# Mutations in an antibody Fv against an archaeal UPF0147 family protein

Target, a UPF0147 family protein from Archaea: MDNTHLKEVIEFLGQLKEDPDMSKRFKEKADQIIVMLSEGSILAVEKALLVLEELNASDLSSYHRTQVWDVISMLESSKTT

Starting Fv, with each chain numbered sequentially: VH: EVQLVESGGGLVQPGGSLRLSCAASGFTFSSNYMSWVRQAPGKGLEWVSLIAVRFGTAYYADSVKGRFTISRDNSKNTLYLQMNSLRAEDTAVYYCARIDPYTNVVGFDVWGQGTLVTVSS VL: DIQMTQSPSSLSASVGDRVTITCQASQDINKWLNWYQQKPGKAPKLLIYDASNLHTGVPSRFSGSGSGTDFTFTISSLQPEDIATYYCQQINVRTATFGQGTKVEIK

Predicted starting complex, target first:
Amino acid sequence: MDNTHLKEVIEFLGQLKEDPDMSKRFKEKADQIIVMLSEGSILAVEKALLVLEELNASDLSSYHRTQVWDVISMLESSKTT
Amino acid sequence: EVQLVESGGGLVQPGGSLRLSCAASGFTFSSNYMSWVRQAPGKGLEWVSLIAVRFGTAYYADSVKGRFTISRDNSKNTLYLQMNSLRAEDTAVYYCARIDPYTNVVGFDVWGQGTLVTVSS
Amino acid sequence: DIQMTQSPSSLSASVGDRVTITCQASQDINKWLNWYQQKPGKAPKLLIYDASNLHTGVPSRFSGSGSGTDFTFTISSLQPEDIATYYCQQINVRTATFGQGTKVEIK
Repeated sequence: MDNTHLKEVIEFLGQLKEDPDMSKRFKEKADQIIVMLSEGSILAVEKALLVLEELNASDLSSYHRTQVWDVISMLESSKTT
Repeated sequence: EVQLVESGGGLVQPGGSLRLSCAASGFTFSSNYMSWVRQAPGKGLEWVSLIAVRFGTAYYADSVKGRFTISRDNSKNTLYLQMNSLRAEDTAVYYCARIDPYTNVVGFDVWGQGTLVTVSS
Repeated sequence: DIQMTQSPSSLSASVGDRVTITCQASQDINKWLNWYQQKPGKAPKLLIYDASNLHTGVPSRFSGSGSGTDFTFTISSLQPEDIATYYCQQINVRTATFGQGTKVEIK
């Protein structure tokens, strides 16, 4: 995992938390993901993806749904060498 | 006016290569997910590939993985599909399509007219 | 990968008939399912998104319902201009899988 990519994901999640239209549940899960990625465990990205898939399955606006897609795709890009 | 225009289709031999282009206008290309969808003559729609907004992460149908490459040039408002090792079953009309996150619609709301690729001896 | 199965593959109906097409996903896709209309020689047109929402400019005789794995598309009163092939589509960040299509013809 490229630590530069992880820092960009954490920064983007931080920006999404500041969106006043994001649900409280989303903001709580984003905090959870930020903690997971910041701790840098070997399974951090896989666990973060599981949380993101749970959010992706929940009721989101179409705009917020695509923001979750952006986080997922950024994490998946960082897994390839 | 929002518009997508495909080009680069034509006749190509099996094993050959072809590059398709999709010129976008009337919207902020760099903020949109872009996709290729194909349709063989007399058949249904088959999703081919999608390219994400951030980092340009690309996704492919299993039928084209390892042979096709989706890419975009945001400075030229152009989407590409590089097709290598072409087979007869790749014969189809190729459409490009978009998803605009800001329309509050997650779906292909704008399509091009298509460009025909024929893979034949 | 997620598979989308449409039924029927074709149908013939009279003007004014109620037409129903079903789509089944191989796994739970929430309500993230779209319906497209494709007339001969044309690109597809988005009719319905998120299972039940009409896209801008789509006549109210078209409707959709469902969630999870089972979805339904309805034309309440078939019109001559509705001759087309209709496709369901699941869409997520990784794939945008179409059903095989349903050809609708007028008797």

All structures and binding effects described here are computed predictions rather than experimental findings.

## Light-chain Trp32 to Tyr

With Trp32 to Tyr applied, predicted binding is enhanced. Both rings rest against target Arg65, but tyrosine adds hydrogen bonds to the backbone of target Ser58 and Leu60, plausibly because its hydroxyl reaches groups that tryptophan cannot. Light-chain Asn30 gains a hydrogen bond to target Asp59, while light-chain Asp50 loses its salt bridge to Arg65. This variant becomes the parent sequence, the best so far, on which subsequent rounds build and against which they are judged.

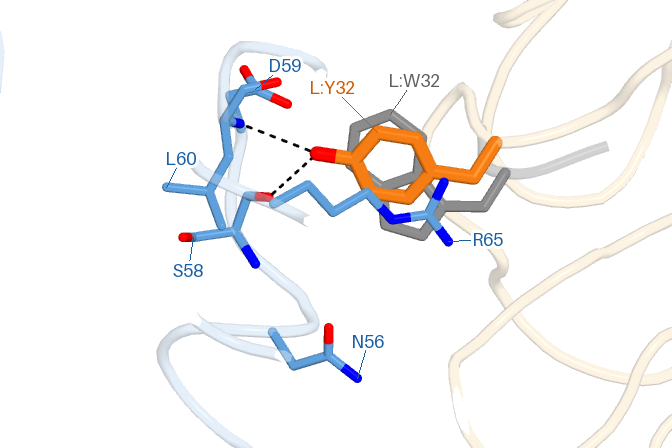
Light-chain Trp32 (gray) to Tyr (orange), with target Ser58, Leu60 and Arg65 (blue). The close-ups each come from a single predicted structure, whose polar contacts are dashed; the text counts only contacts that most of the models share.

## Heavy-chain Phe55 to Glu

The computed verdict on Phe55 to Glu is much weaker binding. Phenylalanine lies across target His5, Glu8, Met74 and Ser77. Glutamate keeps only the last two and brings its negative charge close to Glu8. Lost packing and charge repulsion probably both contribute, and the mutation is dropped.

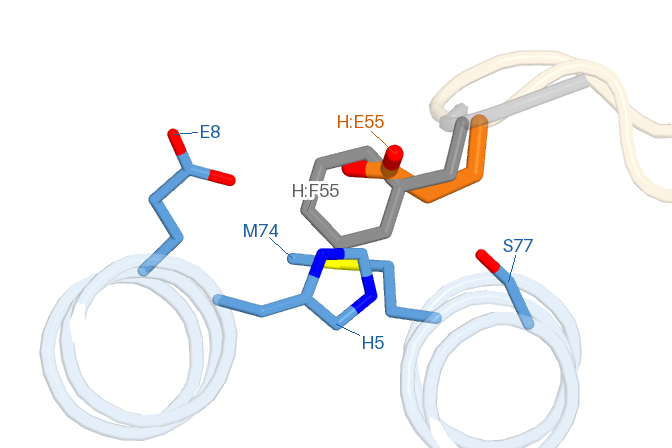
Heavy-chain Phe55 to Glu, with target His5, Glu8, Met74 and Ser77.

## Heavy-chain Thr57 to Asn

The Thr57 to Asn variant has a predicted affinity far below the parent's. Threonine hydrogen-bonds to the backbone of target Ser73 and fits against Ser73, Glu76 and Ser77, whereas asparagine only grazes them. Polarity alone seems insufficient where a compact, branched shape fits the helix. Thr57 stays.

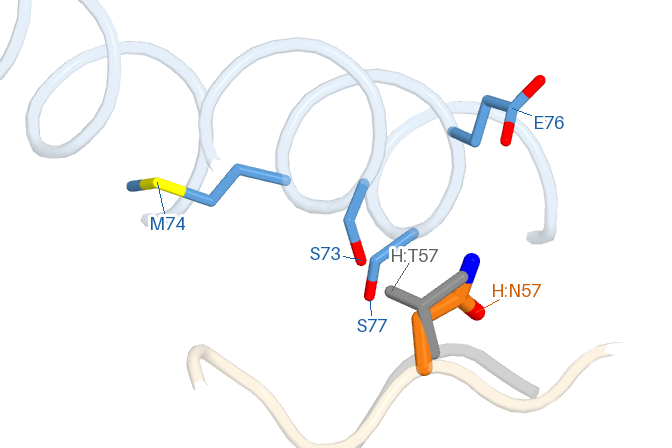
Heavy-chain Thr57 to Asn, with target Ser73, Glu76 and Ser77.

## Heavy-chain Ala52 to Glu and Ala58 to Arg, light-chain Val93 to Asp

With these mutations applied, binding is presumably much reduced. Unlike alanine, Glu52 hydrogen-bonds to target Ser73, but it also approaches the like-charged target Asp70. Asp93 gives up valine's hydrophobic packing against target Trp69 and Ile72, and position 58 makes no lasting contact before or after. Either new carboxylate could be responsible, and the set is discarded.

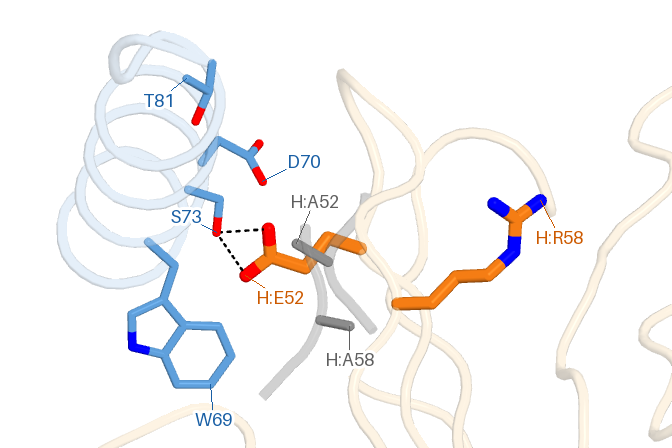
Heavy-chain Ala52 to Glu and Ala58 to Arg, with target Trp69, Asp70 and Ser73.

## Light-chain Tyr32 to Phe, Asp50 to Tyr and Val93 to Pro

For this combination, the predicted verdict is far poorer binding. No reliable complex emerges, so only the parent's contacts can be read. Phenylalanine lacks the hydroxyl of Tyr32, position 50 loses the aspartate that bonds to target Ser62, and proline replaces the valine against target Trp69 and Ile72. The effects cannot be separated, and the parent stands.

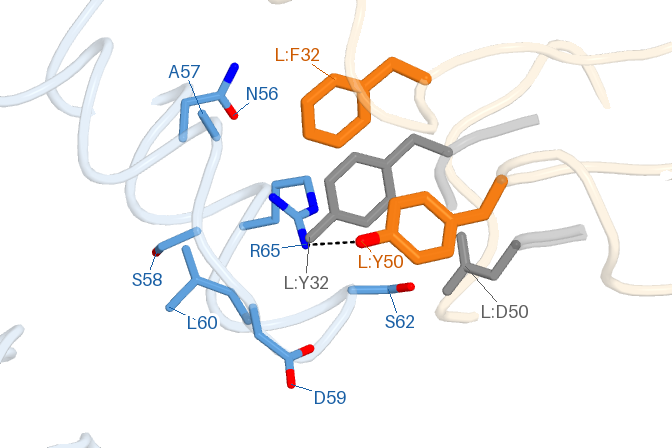
Light-chain Tyr32 to Phe and Asp50 to Tyr, with target Ser58, Leu60, Ser62 and Arg65.

## Light-chain Arg94 to Tyr

The Arg94 to Tyr variant shows a large decrease in modelled affinity. Arginine forms salt bridges with target Glu53 and Glu76. Tyrosine hydrogen-bonds to both and packs against target Ile72 and Glu76, while heavy-chain Tyr59 loses its bond to Glu76. Neutral contacts apparently cannot replace a positive charge at this acidic pair, so Arg94 is retained.

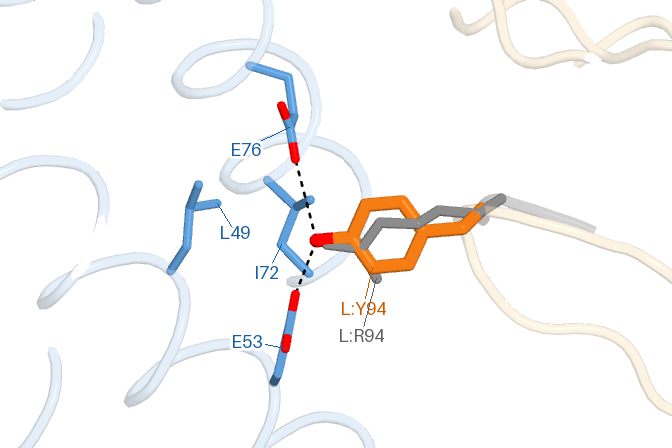
Light-chain Arg94 to Tyr, with target Glu53, Ile72 and Glu76.

## Heavy-chain Asn104 to Asp, light-chain Asn30 to Tyr and Tyr32 to Ala

With all three applied, predicted binding falls sharply. Ala32 loses tyrosine's bonds to the target backbone and scarcely reaches target Arg65. Tyr30 still bonds to target Asp59 but no longer to Ala57, and Asp104 keeps a backbone bond to target Ser62 while losing the bond to Tyr63. Removing the ring at position 32 is a plausible but unisolated cause. None is kept.

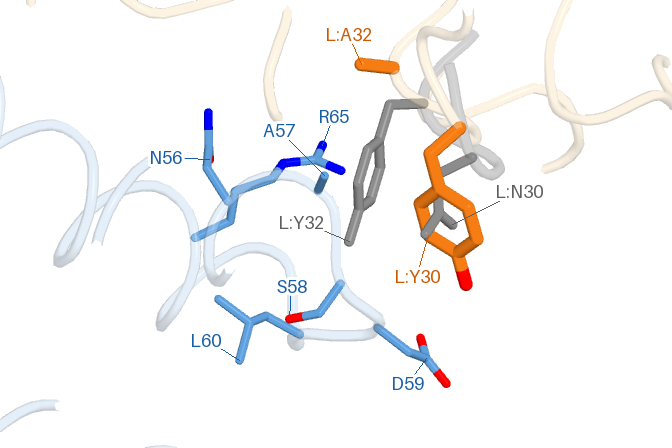
Light-chain Asn30 to Tyr and Tyr32 to Ala, with target Ala57, Ser58, Asp59, Leu60 and Arg65.

## Heavy-chain Thr57 to Asn, Ile99 to Thr and Pro101 to Leu

The computed verdict on this set is much worse binding, and no dependable arrangement of the complex is found. In the parent, Ile99 contacts target Trp69 and Pro101 contacts target Thr66. Because Thr57 to Asn is already unfavorable alone, little can be inferred about the other mutations. The parent is unchanged.

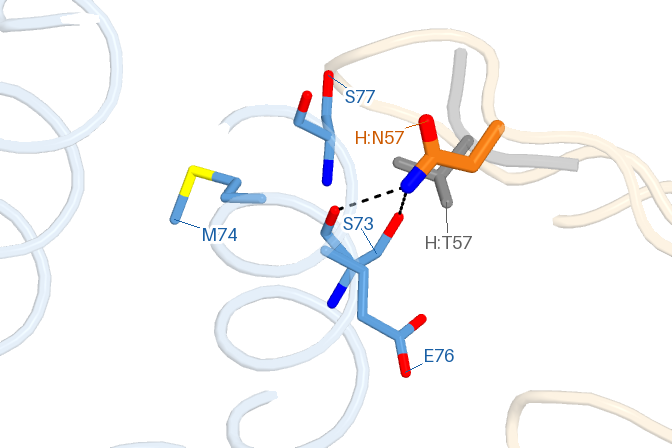
Heavy-chain Thr57 to Asn, with target Ser73, Met74, Glu76 and Ser77.

## Heavy-chain Pro101 to Val and Tyr102 to Gln, light-chain Ile91 to Tyr

This variant's expected affinity is greatly decreased, and its placement on the target is uncertain. The original residues pack against target Thr66, Tyr63 and Trp69, respectively, and Ile91 also bonds through its backbone to target Arg65. A loosened heavy-chain loop, a lost aromatic ring or crowding at position 91 could each contribute. The set is dropped.

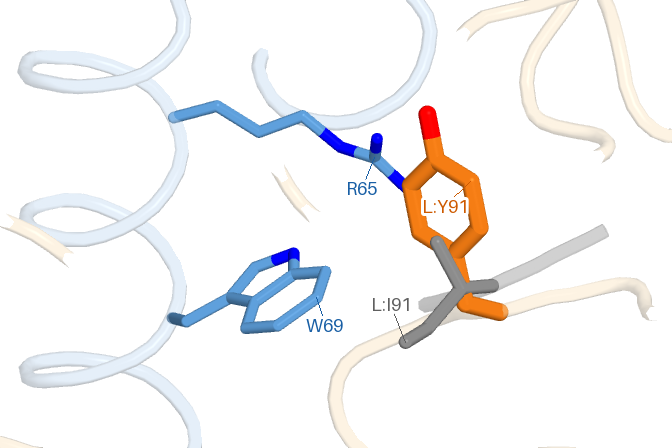
Light-chain Ile91 to Tyr, with target Arg65 and Trp69.

## Light-chain Asn92 to Ile

With Asn92 to Ile applied, binding is presumably far weaker, and no credible complex is obtained. Asparagine only brushes target Arg65 and Trp69, so its contacts do not explain the result. An effect on the shape of the loop is possible. Asn92 remains.

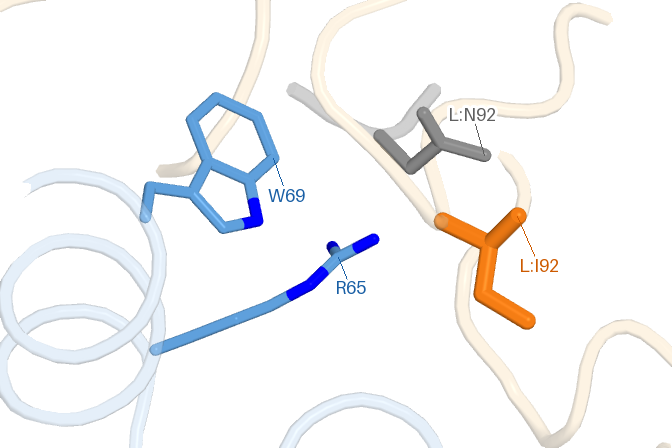
Light-chain Asn92 to Ile, laid onto the parent's pose, with target Arg65 and Trp69.

## Heavy-chain Tyr33 to Arg, Val53 to Thr and Asp100 to Lys

For these mutations together, the predicted verdict is improved binding. Arg33 preserves tyrosine's packing against target Trp69, exchanges hydrogen bonds with target Asp70 for a salt bridge, and adds a hydrogen bond to target Ser73. Position 53 still hardly reaches Asp70, and position 100 has no stable contact. Nearby, heavy-chain Tyr102 and Val106 gain packing as Ile99 and Pro101 lose it. The added positive charge may suit this acidic target, although no single mutation can be credited. All three enter the parent sequence.

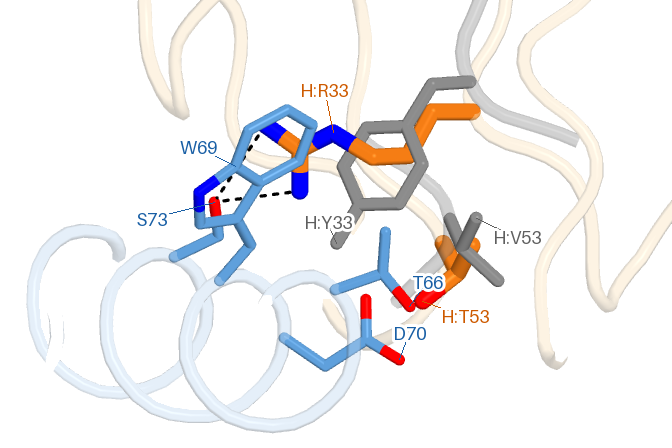
Heavy-chain Tyr33 to Arg and Val53 to Thr, with target Trp69, Asp70 and Ser73.

## Heavy-chain Tyr59 to His, light-chain Asp50 to Tyr and Arg94 to His

This variant has a far lower predicted affinity than the parent, with no trustworthy binding geometry. In the parent, Tyr59 bonds to target Ser73 and Glu76, and Asp50 to target Ser62 and Arg65. Histidine, shorter and mostly neutral, probably cannot reproduce the salt bridges of Arg94, though the other mutations may also matter. All are discarded.

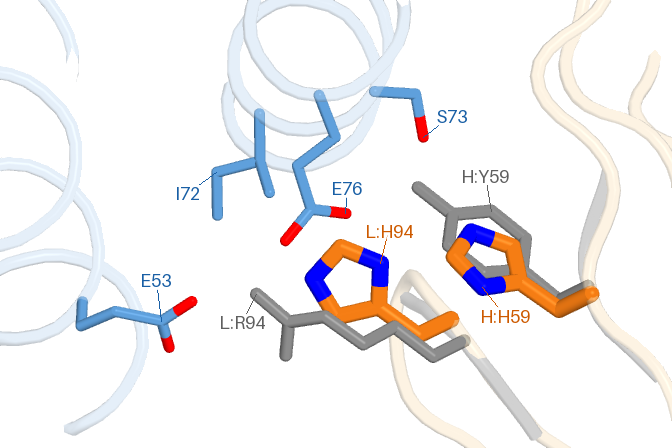
Light-chain Arg94 to His and heavy-chain Tyr59 to His, laid onto the parent's pose, with target Glu53, Ser73 and Glu76.

## Heavy-chain Asn104 to Asp

With Asn104 to Asp applied alone, predicted binding is roughly maintained. The backbone hydrogen bond to target Ser62 gives way to a marginal contact, suggesting that this bond contributes little. The parent sequence stays as it is.

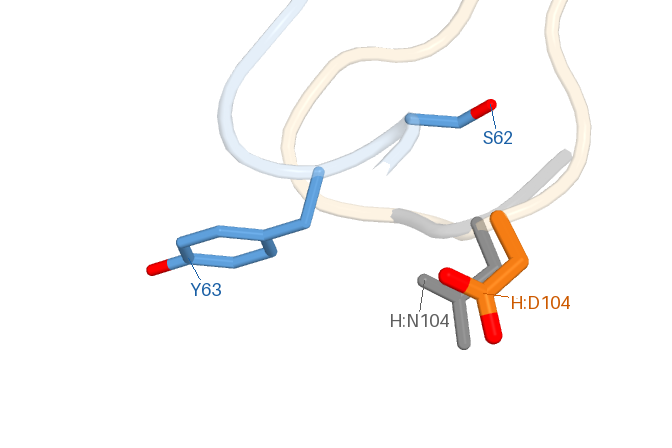
Heavy-chain Asn104 to Asp, with target Ser62 and Tyr63.

## Light-chain Asn92 to Thr

The computed verdict on Asn92 to Thr is essentially steady binding. Both residues merely skim target Trp69. Light-chain Tyr32 and Ile91 gain contacts with target Leu60 and Trp69, respectively, while light-chain Asp50 loses the salt bridge to target Arg65 that it makes in this parent. Given the isoleucine result on an earlier parent, position 92 may prefer a small polar residue. The mutation is not adopted.

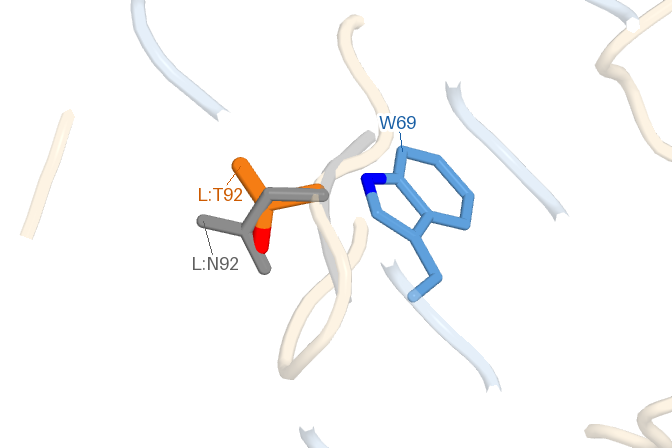
Light-chain Asn92 to Thr, with target Trp69.

## Heavy-chain Arg33 to Lys, Arg54 to Asn and Asn104 to Ala

The modelled affinity of this variant drops steeply. Lysine keeps the charge of Arg33 but little of its contact with target Trp69, Asp70 and Ser73. Asn54 retains packing against target Met74 but loses Phe12, while Ala104 preserves the backbone bond to target Ser62. Arginine's reach and flat guanidinium group may matter at either of the first two positions. The parent is retained.

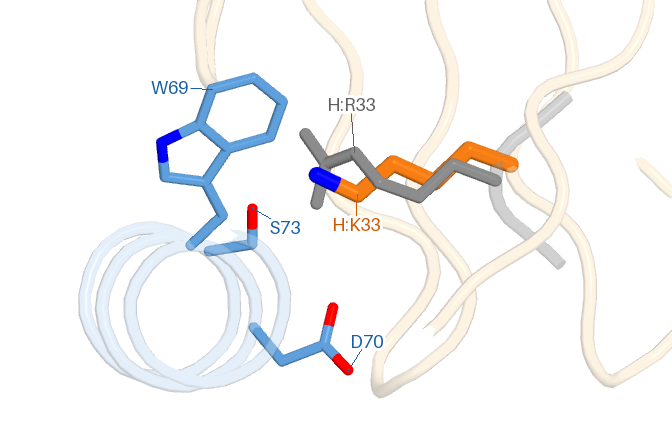
Heavy-chain Arg33 to Lys, with target Trp69, Asp70 and Ser73.

## Heavy-chain Ala52 to Thr and Thr57 to Gly, light-chain Asn92 to His

With these mutations applied, binding is presumably greatly reduced, and the complex cannot be modelled reliably. Ala52 and Asn92 have little target contact to lose, whereas glycine removes the side chain that fits against target Ser73, Glu76 and Ser77. That loss is a reasonable suspect, although the other positions may act indirectly. None is carried forward.

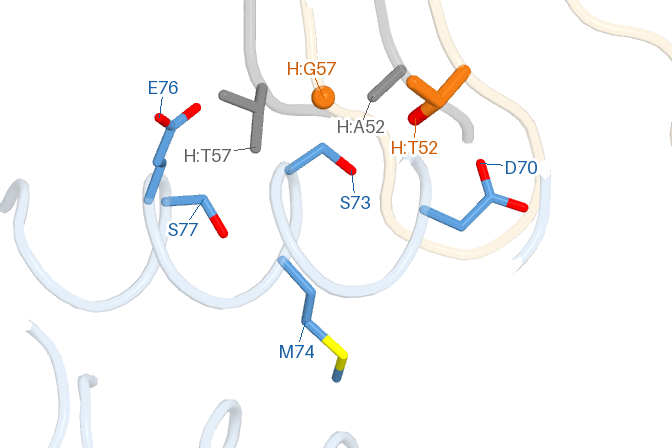
Heavy-chain Thr57 to Gly and Ala52 to Thr, with target Ser73, Glu76 and Ser77.

## Heavy-chain Phe29 to Val, Asn104 to Asp and Val106 to Ile

The predicted verdict on this combination is stronger binding. Ile106 keeps valine's packing against target Ser62, Thr66 and Trp69, though not Arg65. Asp104 again loosens contact with Ser62, and position 29 has no persistent target contact in either form. Heavy-chain Tyr102 gains hydrogen bonds to target Thr66 and Asp70, while heavy-chain Arg33 and light-chain Asp50 lose their salt bridges.

Since Asn104 to Asp changes little alone, the benefit probably involves Val29 or Ile106, perhaps through a reseating of the loop that carries Tyr102. This variant becomes the parent sequence.

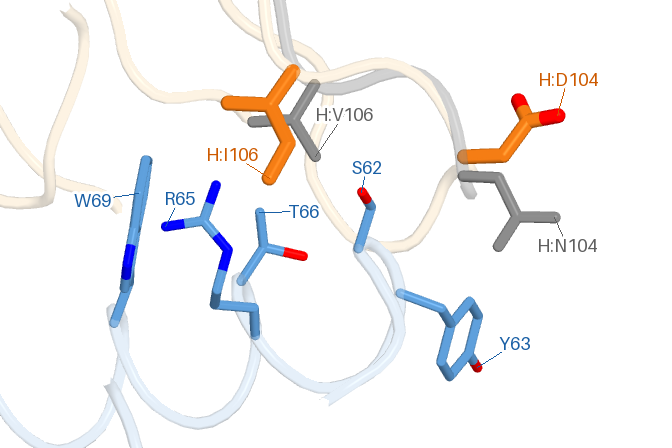
Heavy-chain Val106 to Ile and Asn104 to Asp, with target Ser62, Arg65, Thr66 and Trp69.

## Heavy-chain Ala52 to Leu, Phe55 to Met and Ile106 to Val

This variant's predicted affinity is well below the parent's. Met55 covers most of phenylalanine's patch but misses target Val9, and Val106 touches the same residues as isoleucine. Leu52 presses against target Ser73, while heavy-chain Arg33 loses its hydrogen bond there and Thr57 loses packing. Leucine may be displacing its neighbors, although its effect is not isolated. The set is dropped.

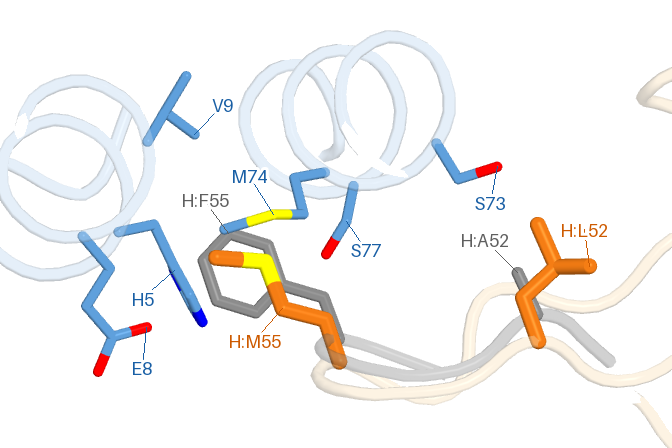
Heavy-chain Phe55 to Met and Ala52 to Leu, with target His5, Val9, Ser73 and Met74.

## The resulting design and what the target favors

The best design combines light-chain Trp32 to Tyr with heavy-chain Phe29 to Val, Tyr33 to Arg, Val53 to Thr, Asp100 to Lys, Asn104 to Asp and Val106 to Ile. It is predicted to bind far better than the starting Fv, with a confidently modelled interface.

Its sequence is: VH: EVQLVESGGGLVQPGGSLRLSCAASGFTVSSNRMSWVRQAPGKGLEWVSLIATRFGTAYYADSVKGRFTISRDNSKNTLYLQMNSLRAEDTAVYYCARIKPYTDVIGFDVWGQGTLVTVSS VL: DIQMTQSPSSLSASVGDRVTITCQASQDINKYLNWYQQKPGKAPKLLIYDASNLHTGVPSRFSGSGSGTDFTFTISSLQPEDIATYYCQQINVRTATFGQGTKVEIK

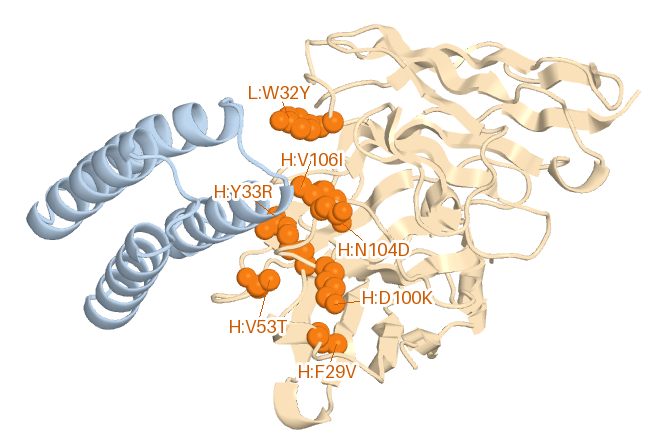
The final complex, with the target pale blue, the binder pale orange and side chains that differ from the start as orange spheres.

The predictions favor a binder that follows the target helix from Ser62 to Ser77. Target Trp69 is enclosed by heavy-chain Arg33, heavy-chain Ile106 and light-chain Val93, while heavy-chain Tyr102 lies along target Tyr63, Thr66, Gln67 and Asp70. Single mutations give the clearest guidance: an aromatic ring at heavy-chain 55 over target His5, Glu8 and Met74, threonine at heavy-chain 57 beside target Ser73, tyrosine at light-chain 32 against target Arg65, and arginine at light-chain 94 for target Glu53 and Glu76.

Combined mutations suggest, less firmly, keeping heavy-chain Arg54, which pairs with target Asp70 in the final model, along with heavy-chain Tyr59 and light-chain Asp50 as hydrogen-bond partners. Heavy-chain 104 tolerates asparagine or aspartate. The predictions argue against negative charge beside target Glu8 and probably Asp70, a hydrophobic residue at light-chain 92 and, more tentatively, anything larger than alanine at heavy-chain 52.